# Fitting a nanobody to a DksA C4-type domain protein

How does a binder grip a surface that sets acidic side chains and exposed loop backbone beside greasy stretches of helix? Polar groups need partners to replace the water they lose, while hydrocarbon needs a close fit. This is the problem posed by a site on a DksA C4-type domain-containing protein from Xanthomonadaceae. All the structures and binding effects here come from computation, not measurement.

Target sequence: MGHNDHMDDNDGLAEFLIELLEGEHLDGAAAGITRRVIDRGLESLTDKQKFVFERDVMTTFGNATCDACENEIPMSEKAHALQNGGMCNYCWHMMEKLKNE

Starting nanobody: QVQLVESGGGSVQAGGSLRLSCAASGYTSDDYYAGWFRQAPGKEREGVAALKVRFGRTYYADSVKGRFTVSLDNAKNTVYLQMNSLKPEDTALYYCAASQGGLFNILNTGTYKYWGQGTQVTVSA

A model of the two together, with the target as the first chain:
Amino acid sequence: MGHNDHMDDNDGLAEFLIELLEGEHLDGAAAGITRRVIDRGLESLTDKQKFVFERDVMTTFGNATCDACENEIPMSEKAHALQNGGMCNYCWHMMEKLKNE
Amino acid sequence: QVQLVESGGGSVQAGGSLRLSCAASGYTSDDYYAGWFRQAPGKEREGVAALKVRFGRTYYADSVKGRFTVSLDNAKNTVYLQMNSLKPEDTALYYCAASQGGLFNILNTGTYKYWGQGTQVTVSA
């Protein structure tokens, strides 16, 4: 098993964390810790920093359901959902289709 | 600017009922979350009940499920918390909170941007 020093962004977690920062959803210690996770991976955090990250970032933003359909929003869609007001990709596209008709 | 004003708190004996009101002003759309939180002395503020206004979805903490009901009167832009079968452990300062719709755990104090000043609920044995 290889050593993981860097966050894998294939599941959308990195994009999600980047959007939290760019959208100014985080401030103070939570923002700094999140930037460190993006740059250096979760294992670069102290135990105290990991506690803050889990409480103020992952618990706060990570267990969301779509406002329209209530299905869990997969990690790969969370960055877009932050931009569109809390919808999964399917519901967002359906709302956009209705606006164009 | 969003403003939230709670009312309806008071004292009641166990088994009784109260209805809290939260009048909201400053929102121009139905794309927001509203929630009720409570804080007992010496404890952290905790989520009680919330709704996603746009589609009318409601959420409850396990400790109040079946006893409390959150609802919205769109004409008055007012969020209610109906509290039935009250217990002494429900004694707390109750806060109304609201935020723009978004991706977050709706019963977590997290990024709720607007908070009322709170209304006291006291349940005696």
């Amino acid at each position: 098993m290889g050593h993981n020093d860097h966050m894998d962004d294939n599941d959308g977690l990195a994009e999600f964390l980047i959007e939290l920062l760019e959208g100014e959803h985080l401030d103070g210690a939570a923002a700094g810790i999140t930037r460190r996770v993006i740059d250096r991976g979760l294992e670069s955090l102290t135990d105290k920093q990991k506690f803050v990250f889990e409480r103020d970032v992952m618990t706060t933003f990570g267990n969301a359901t779509c406002d329209a359909c209530e299905n869990e929003i997969p990690m790969s869609e969370k960055a877009h959902a932050l931009q569109n007001g809390g919808m999964c990709n399917y519901c967002w596209h359906m709302m956009e289709k209705l606006k164009n008709e | 600017q969003v403003q939230l004003v709670e009312s309806g708190g008071g004292s009641v004996q166990a088994g009784g009922s109260l209805r809290l009101s939260c009048a909201a002003s400053g929102y121009t759309s139905d794309d927001y979350y509203a929630g009720w939180f409570r804080q007992a002395p010496g404890k952290e503020r905790e989520g009680v009940a919330a709704l996603k206004v746009r589609f009318g979805r409601t959420y409850y903490a396990d400790s109040v499920k079946g006893r409390f009901t959150v609802s919205l009167d769109n004409a008055k832009n007012t969020v209610y918390l109906q509290m039935n079968s009250l217990k002494p452990e429900d004694t707390a300062l109750y806060y109304c909170a609201a935020s723009q719709g978004g991706l977050f755990n709706i019963l977590n104090t997290g990024t709720y941007k607007y908070w009322g000043q709170g209304t006291q609920v006291t349940v005696s044995a």

Residues are numbered sequentially along each chain, without an antibody numbering scheme. Each mutant is made from, and compared with, the best design so far, called the incumbent.

## Y33I

Is Y33I likely to strengthen binding? No, it probably weakens it, and the starting design stays. In the binder's CDR1, Tyr33 lies against the target's Asp67 and hydrogen-bonds to it. Isoleucine has neither the ring nor the hydroxyl, which may explain the setback, but the mutant cannot be placed reliably on the target.

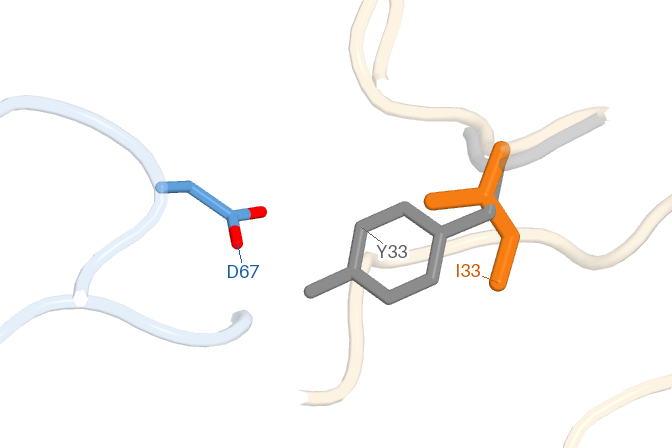
Y33I, laid onto the starting pose beside target Asp67, with the old side chain gray, the new one orange and the target blue. These views use one predicted model apiece and draw its polar contacts as dashes; some don't hold up in repeat predictions, and the text doesn't count them.

## D31N

Would you keep D31N or drop it? Keep it; predicted binding improves, making this the incumbent. Asp31 in CDR1 holds a negative charge near the target's Asp67. Asparagine, similar in size but neutral, just brushes target Gly85. Relief of repulsion is the likely benefit.

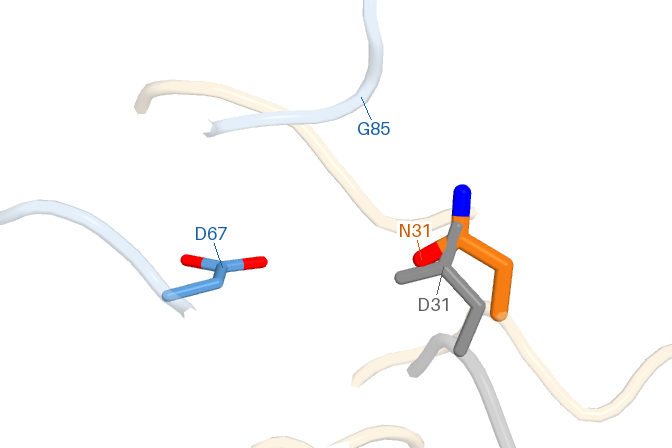
D31N with target Asp67 and Gly85.

## F104G and N108A

What do F104G and N108A together do to binding? It is predicted to become stronger, and both substitutions carry forward. In CDR3, Phe104 rests on the target's Phe61, whereas glycine only skims Thr60, Phe61 and Ala64. Binder residue 108 grazes target Thr60 before and after.

Elsewhere, binder Arg57 gains a hydrogen bond to the target's Asp67 backbone, while binder Lys52 loses one to the Thr65 backbone. Shedding the ring may let the loop settle better, but neither substitution can be credited alone.

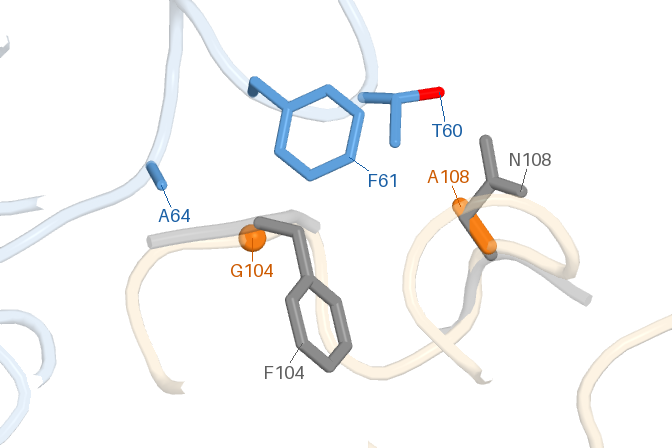
F104G and N108A with target Thr60, Phe61 and Ala64.

## G110R

How does G110R compare with the incumbent? It probably underperforms and is set aside. Gly110 in CDR3 makes only glancing contact with target His25, Thr60 and Phe61. Arginine forms a salt bridge with target Asp56 but also approaches the positive Arg55 next door. Repulsion or bulk may outweigh the new pairing.

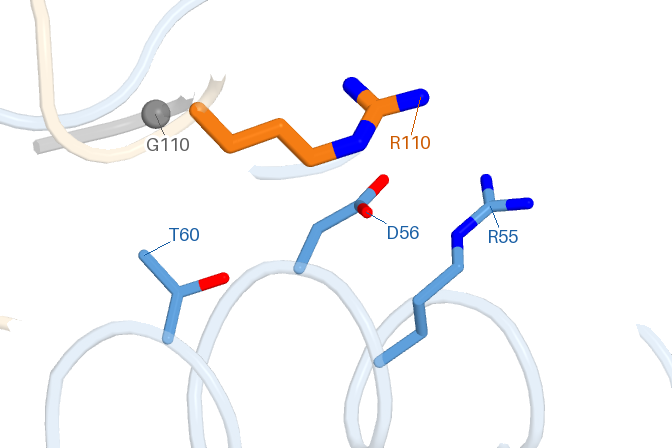
G110R with target Arg55, Asp56 and Thr60.

## G110A

Is G110A likely to tighten binding? Yes, likely, and this mutant becomes the incumbent. Where glycine hardly reaches the target, alanine nestles against Asp56 and Thr60. A methyl group plausibly fills a small gap and steadies the loop without adding charge.

Other CDR3 residues engage too. Gln100 meets the target's His25, the Leu103 backbone hydrogen-bonds to target Asp67, and Lys113 bonds to the backbone of target Glu24.

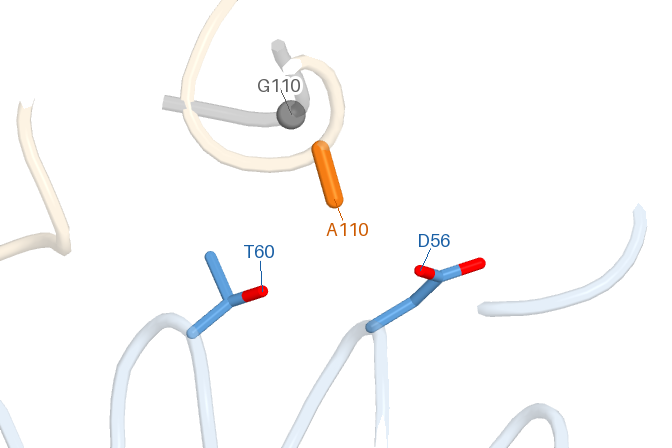
G110A with target Asp56 and Thr60.

## Y59R and G104K

Would you keep the mutant carrying Y59R and G104K? Drop it; predicted binding suffers badly. Tyr59 in CDR2 hydrogen-bonds to target Glu70, while arginine forms a salt bridge there and bonds to Thr65. Binder Lys104 leans on target Phe61, which glycine only skims.

Binder Lys52 also pairs with Glu70, but binder Arg57 loses its own bridge to it. The positive groups may be competing for one carboxylate, or the lysine may crowd CDR3.

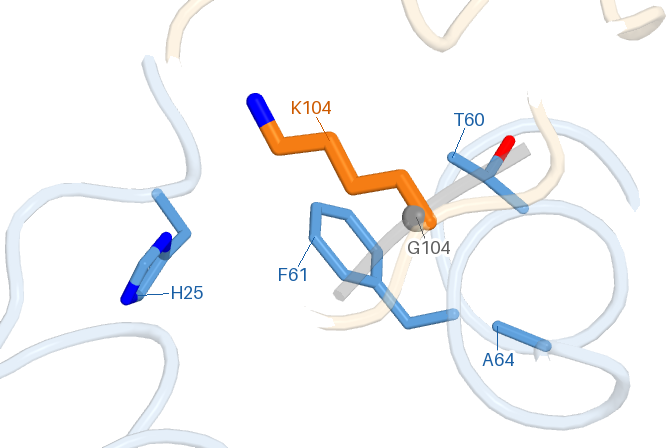
G104K with target His25, Thr60, Phe61 and Ala64.

## G102S and A110M

What consequence do G102S and A110M have? Modelled binding becomes weaker, so neither is kept. Gly102 in CDR3 lightly touches the target around Gly85 and Gly86; serine presses on Gly85 and makes a backbone hydrogen bond with Gly86. Binder Met110 extends alanine's contacts to target Phe61.

However, binder Gln100 leaves target His25, and the Leu103 backbone loses its bond to target Asp67. Either larger side chain could be displacing the loop.

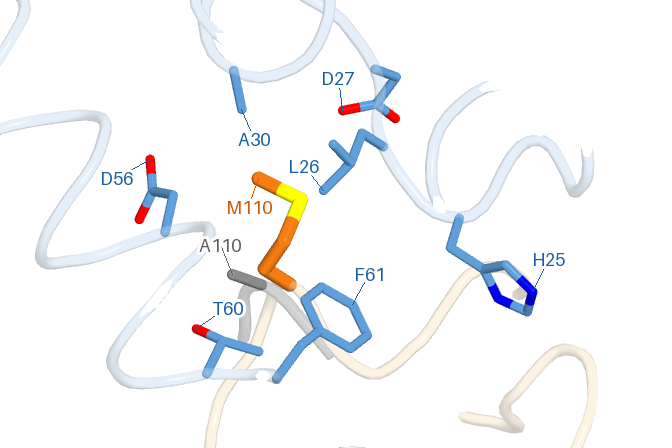
A110M with target residues including His25, Asp56, Thr60 and Phe61.

## F55L

How does F55L measure up to the incumbent? It is predicted to fall far short and is dropped. Phe55 in CDR2 covers the target's Asp67, Ala68 and Met87, while leucine reaches only Asp67. Binder Tyr59 and Leu103 also lose their hydrogen bonds to target Glu70 and Asp67, respectively. Hydrophobicity alone seems insufficient without the broad, flat ring.

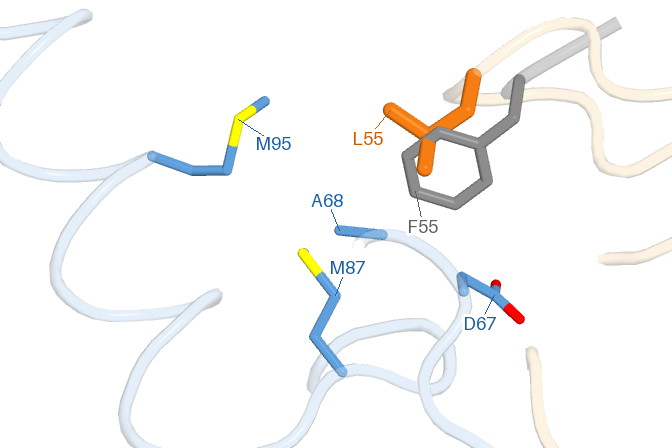
F55L with target Asp67, Ala68, Met87 and Met95.

## F55S

Is F55S likely to strengthen binding? No, it probably weakens it greatly, and Phe55 stays. Serine gives up the ring's packing and scarcely reaches target Asp67. Binder Tyr33 loses its hold on that aspartate, and binder Arg57 its bond to the target's Ala68 backbone. As with leucine, the pattern suggests that the ring supports its neighbours' contacts.

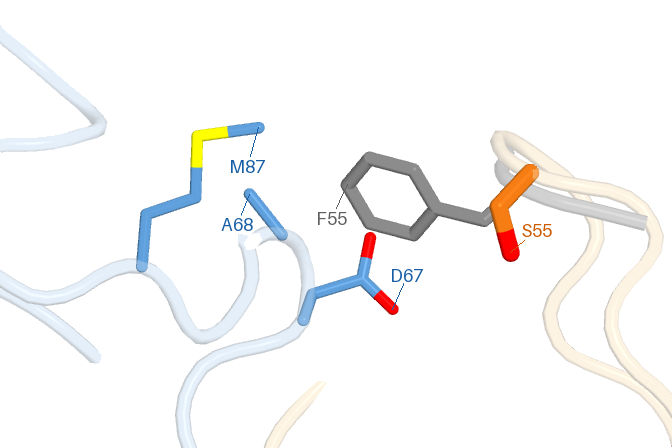
F55S with target Asp67, Ala68 and Met87.

## G104T and N105Q

Should G104T and N105Q be kept or dropped? Drop them; computed binding suffers sharply. Binder Thr104 adds packing against target Phe61, and Gln105 preserves asparagine's packing and backbone hydrogen bond with target Thr60.

Binder Leu103 picks up target Ile73 and Lys78 but loses its bond to Asp67, while binder Gln100 lets go of target Gly23 and His25. CDR3 appears to shift, though either substitution could be responsible.

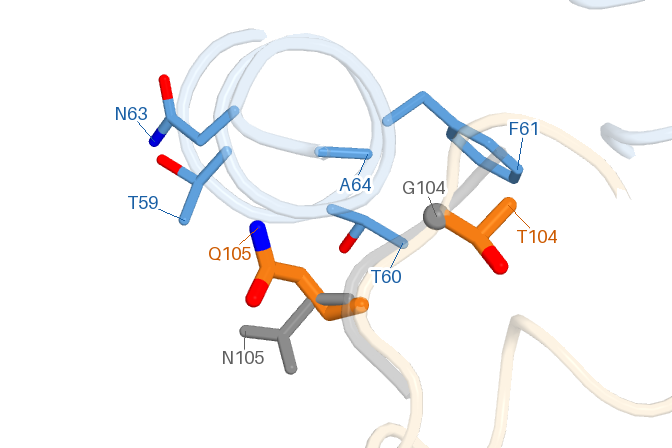
G104T and N105Q with target Thr59, Thr60, Phe61, Asn63 and Ala64.

## L103F

What does L103F do to binding? It is expected to become much weaker, so leucine stays. Leu103 in CDR3 sits among the target's Ala64, Ala81 and Leu82. Phenylalanine touches these as well as Phe16, Phe61, Ile73 and Lys78, but its backbone no longer bonds to Asp67, and binder Phe55 parts from target Met87. The ring may be too large to enter without moving the binder.

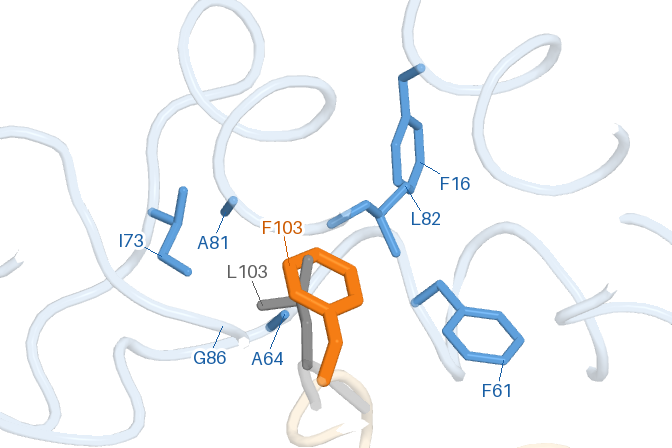
L103F with target residues including Phe16, Phe61, Ala64, Ala81 and Leu82.

## G102E

How does G102E fare against the incumbent? It probably underperforms by a wide margin and is discarded. The binder's Gly102 lies near target Asp67, Gly85 and Gly86, where glutamate would add bulk and a repelling charge. That explanation is tentative, since no trustworthy arrangement of the complex emerges.

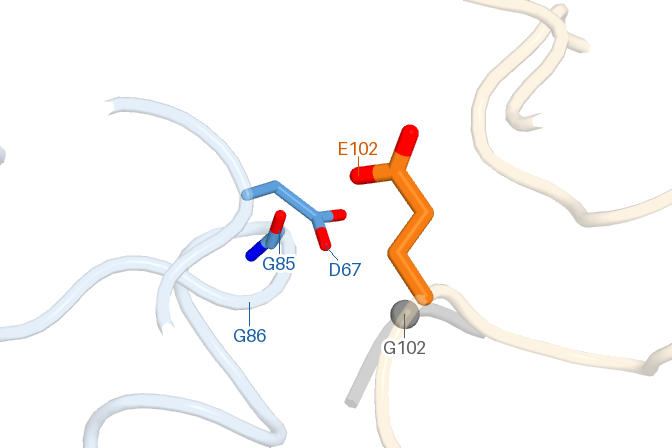
G102E with target Asp67, Gly85 and Gly86.

## G102T

Is G102T likely to improve binding? No, it probably weakens it, and the incumbent stands. Unlike glycine, threonine hydrogen-bonds to the backbone of target Gly85 and Gly86. Yet binder Asn31 loses contact with Gly85, Phe55 with target Met87, and Leu103 its bond to target Asp67. Even a neutral side chain that finds partners seems to cost too much room here.

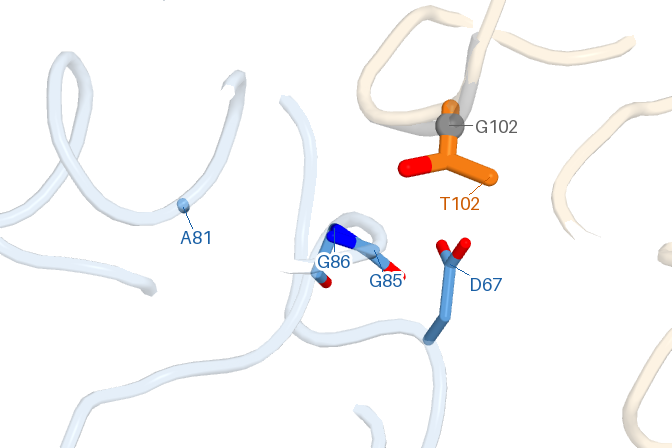
G102T with target Asp67, Ala81, Gly85 and Gly86.

## Y33A and G104F

Would you keep Y33A with G104F? Drop them; predicted binding suffers heavily. Alanine removes the binder's ring and hydroxyl from target Asp67, while phenylalanine restores bulk near target Phe61. The complex is too uncertain to show new contacts. The outcome agrees with Y33I but cannot be assigned to either position.

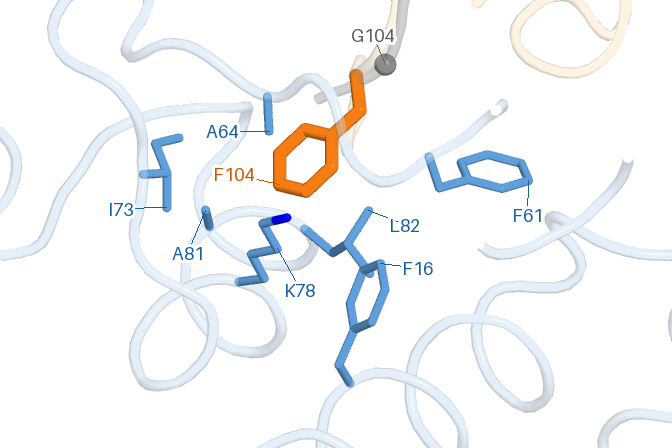
G104F with target residues including Phe61, Ala64, Ala81 and Leu82.

## F55L and G104D

What follows from combining F55L and G104D? Modelled binding becomes far weaker, and both are rejected. Leucine removes the ring covering target Ala68 and Met87, and aspartate puts a charge near the target's nonpolar Phe61 and Ala64. No dependable pose is found, and since F55L fares badly alone, the aspartate's share is unclear.

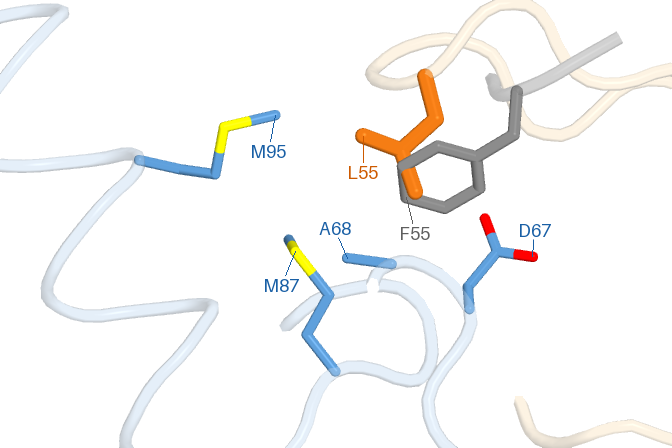
F55L with target Asp67, Ala68, Met87 and Met95.

## G102S and T111S

How do G102S and T111S compare with the incumbent? They probably underperform it severely and are not carried forward. Binder Ser102 again presses on target Gly85, while residue 111 in CDR3 stays in faint contact with target Thr60 and Phe61.

The binder's Gln100 backbone gains a bond to target His25, but both Tyr33 and Leu103 lose theirs to target Asp67. This fits crowding at 102, although T111S may contribute.

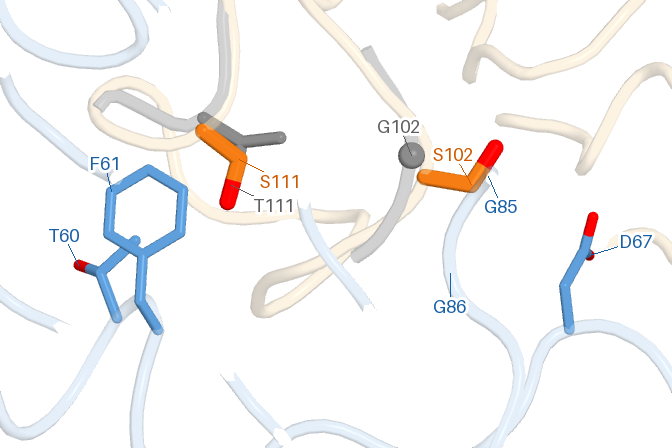
G102S and T111S with target Thr60, Phe61, Asp67, Gly85 and Gly86.

## N105A and A110N

Are N105A and A110N likely to strengthen binding? No, they probably weaken it substantially, and the incumbent remains. Binder Ala105 retains the packing and backbone bond with target Thr60. Binder Asn110 gains a hydrogen bond to target Asp56 but gives up alanine's packing on Thr60. These modest changes do not explain so large a drop.

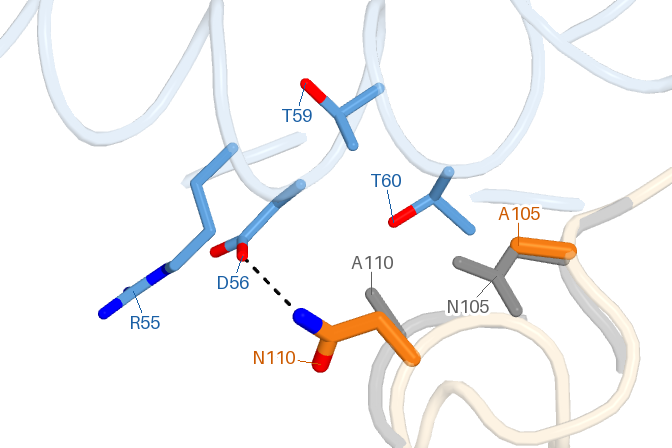
N105A and A110N with target Arg55, Asp56, Thr59 and Thr60.

## What this target wants

The best design carries D31N, F104G, N108A and G110A. It is predicted to bind far better than the start, with a confidently modelled interface.

Final nanobody: QVQLVESGGGSVQAGGSLRLSCAASGYTSDNYYAGWFRQAPGKEREGVAALKVRFGRTYYADSVKGRFTVSLDNAKNTVYLQMNSLKPEDTALYYCAASQGGLGNILATATYKYWGQGTQVTVSA

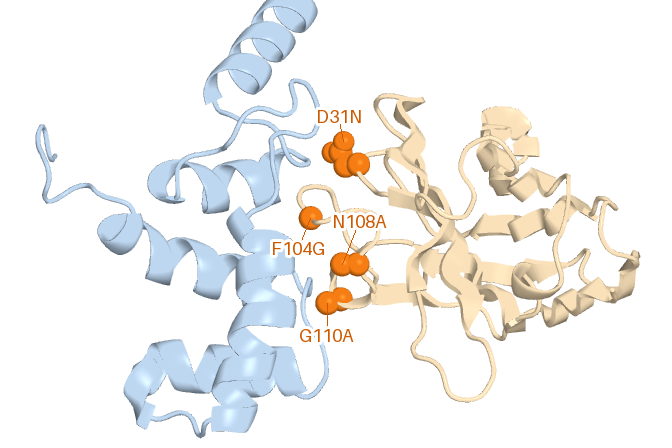
The whole final complex, with the target pale blue, the binder pale orange and side chains that differ from the start as orange spheres.

The predictions favor a binder built around the target's Asp67 and Glu70. Binder Tyr33, Lys52 and the Leu103 backbone engage Asp67, while Arg57 and Tyr59 hold Glu70. Nearby, the binder does best with a neutral residue at 31, tyrosine at 33 and an aromatic ring at 55 reaching target Ala68 and Met87.

In CDR3, the predictions favor a close fit over bulk: glycine at 102, leucine at 103 among target Ala64, Ala81 and Leu82, and alanine at 110 against target Asp56 and Thr60. Glycine at 104 and alanine at 108 belong to the favored design, though neither is tested alone. Binder Asn105 meets target Thr60 backbone to backbone, and Gln100 and Lys113 hold the target's Gly23 to His25 stretch.

The models argue against negative charge near target Asp67, loss of the rings at binder positions 33 and 55, and larger side chains at 102, 103 or 110. An added salt bridge or hydrogen bond is no assurance of better predicted binding, especially when existing contacts with Asp67 give way.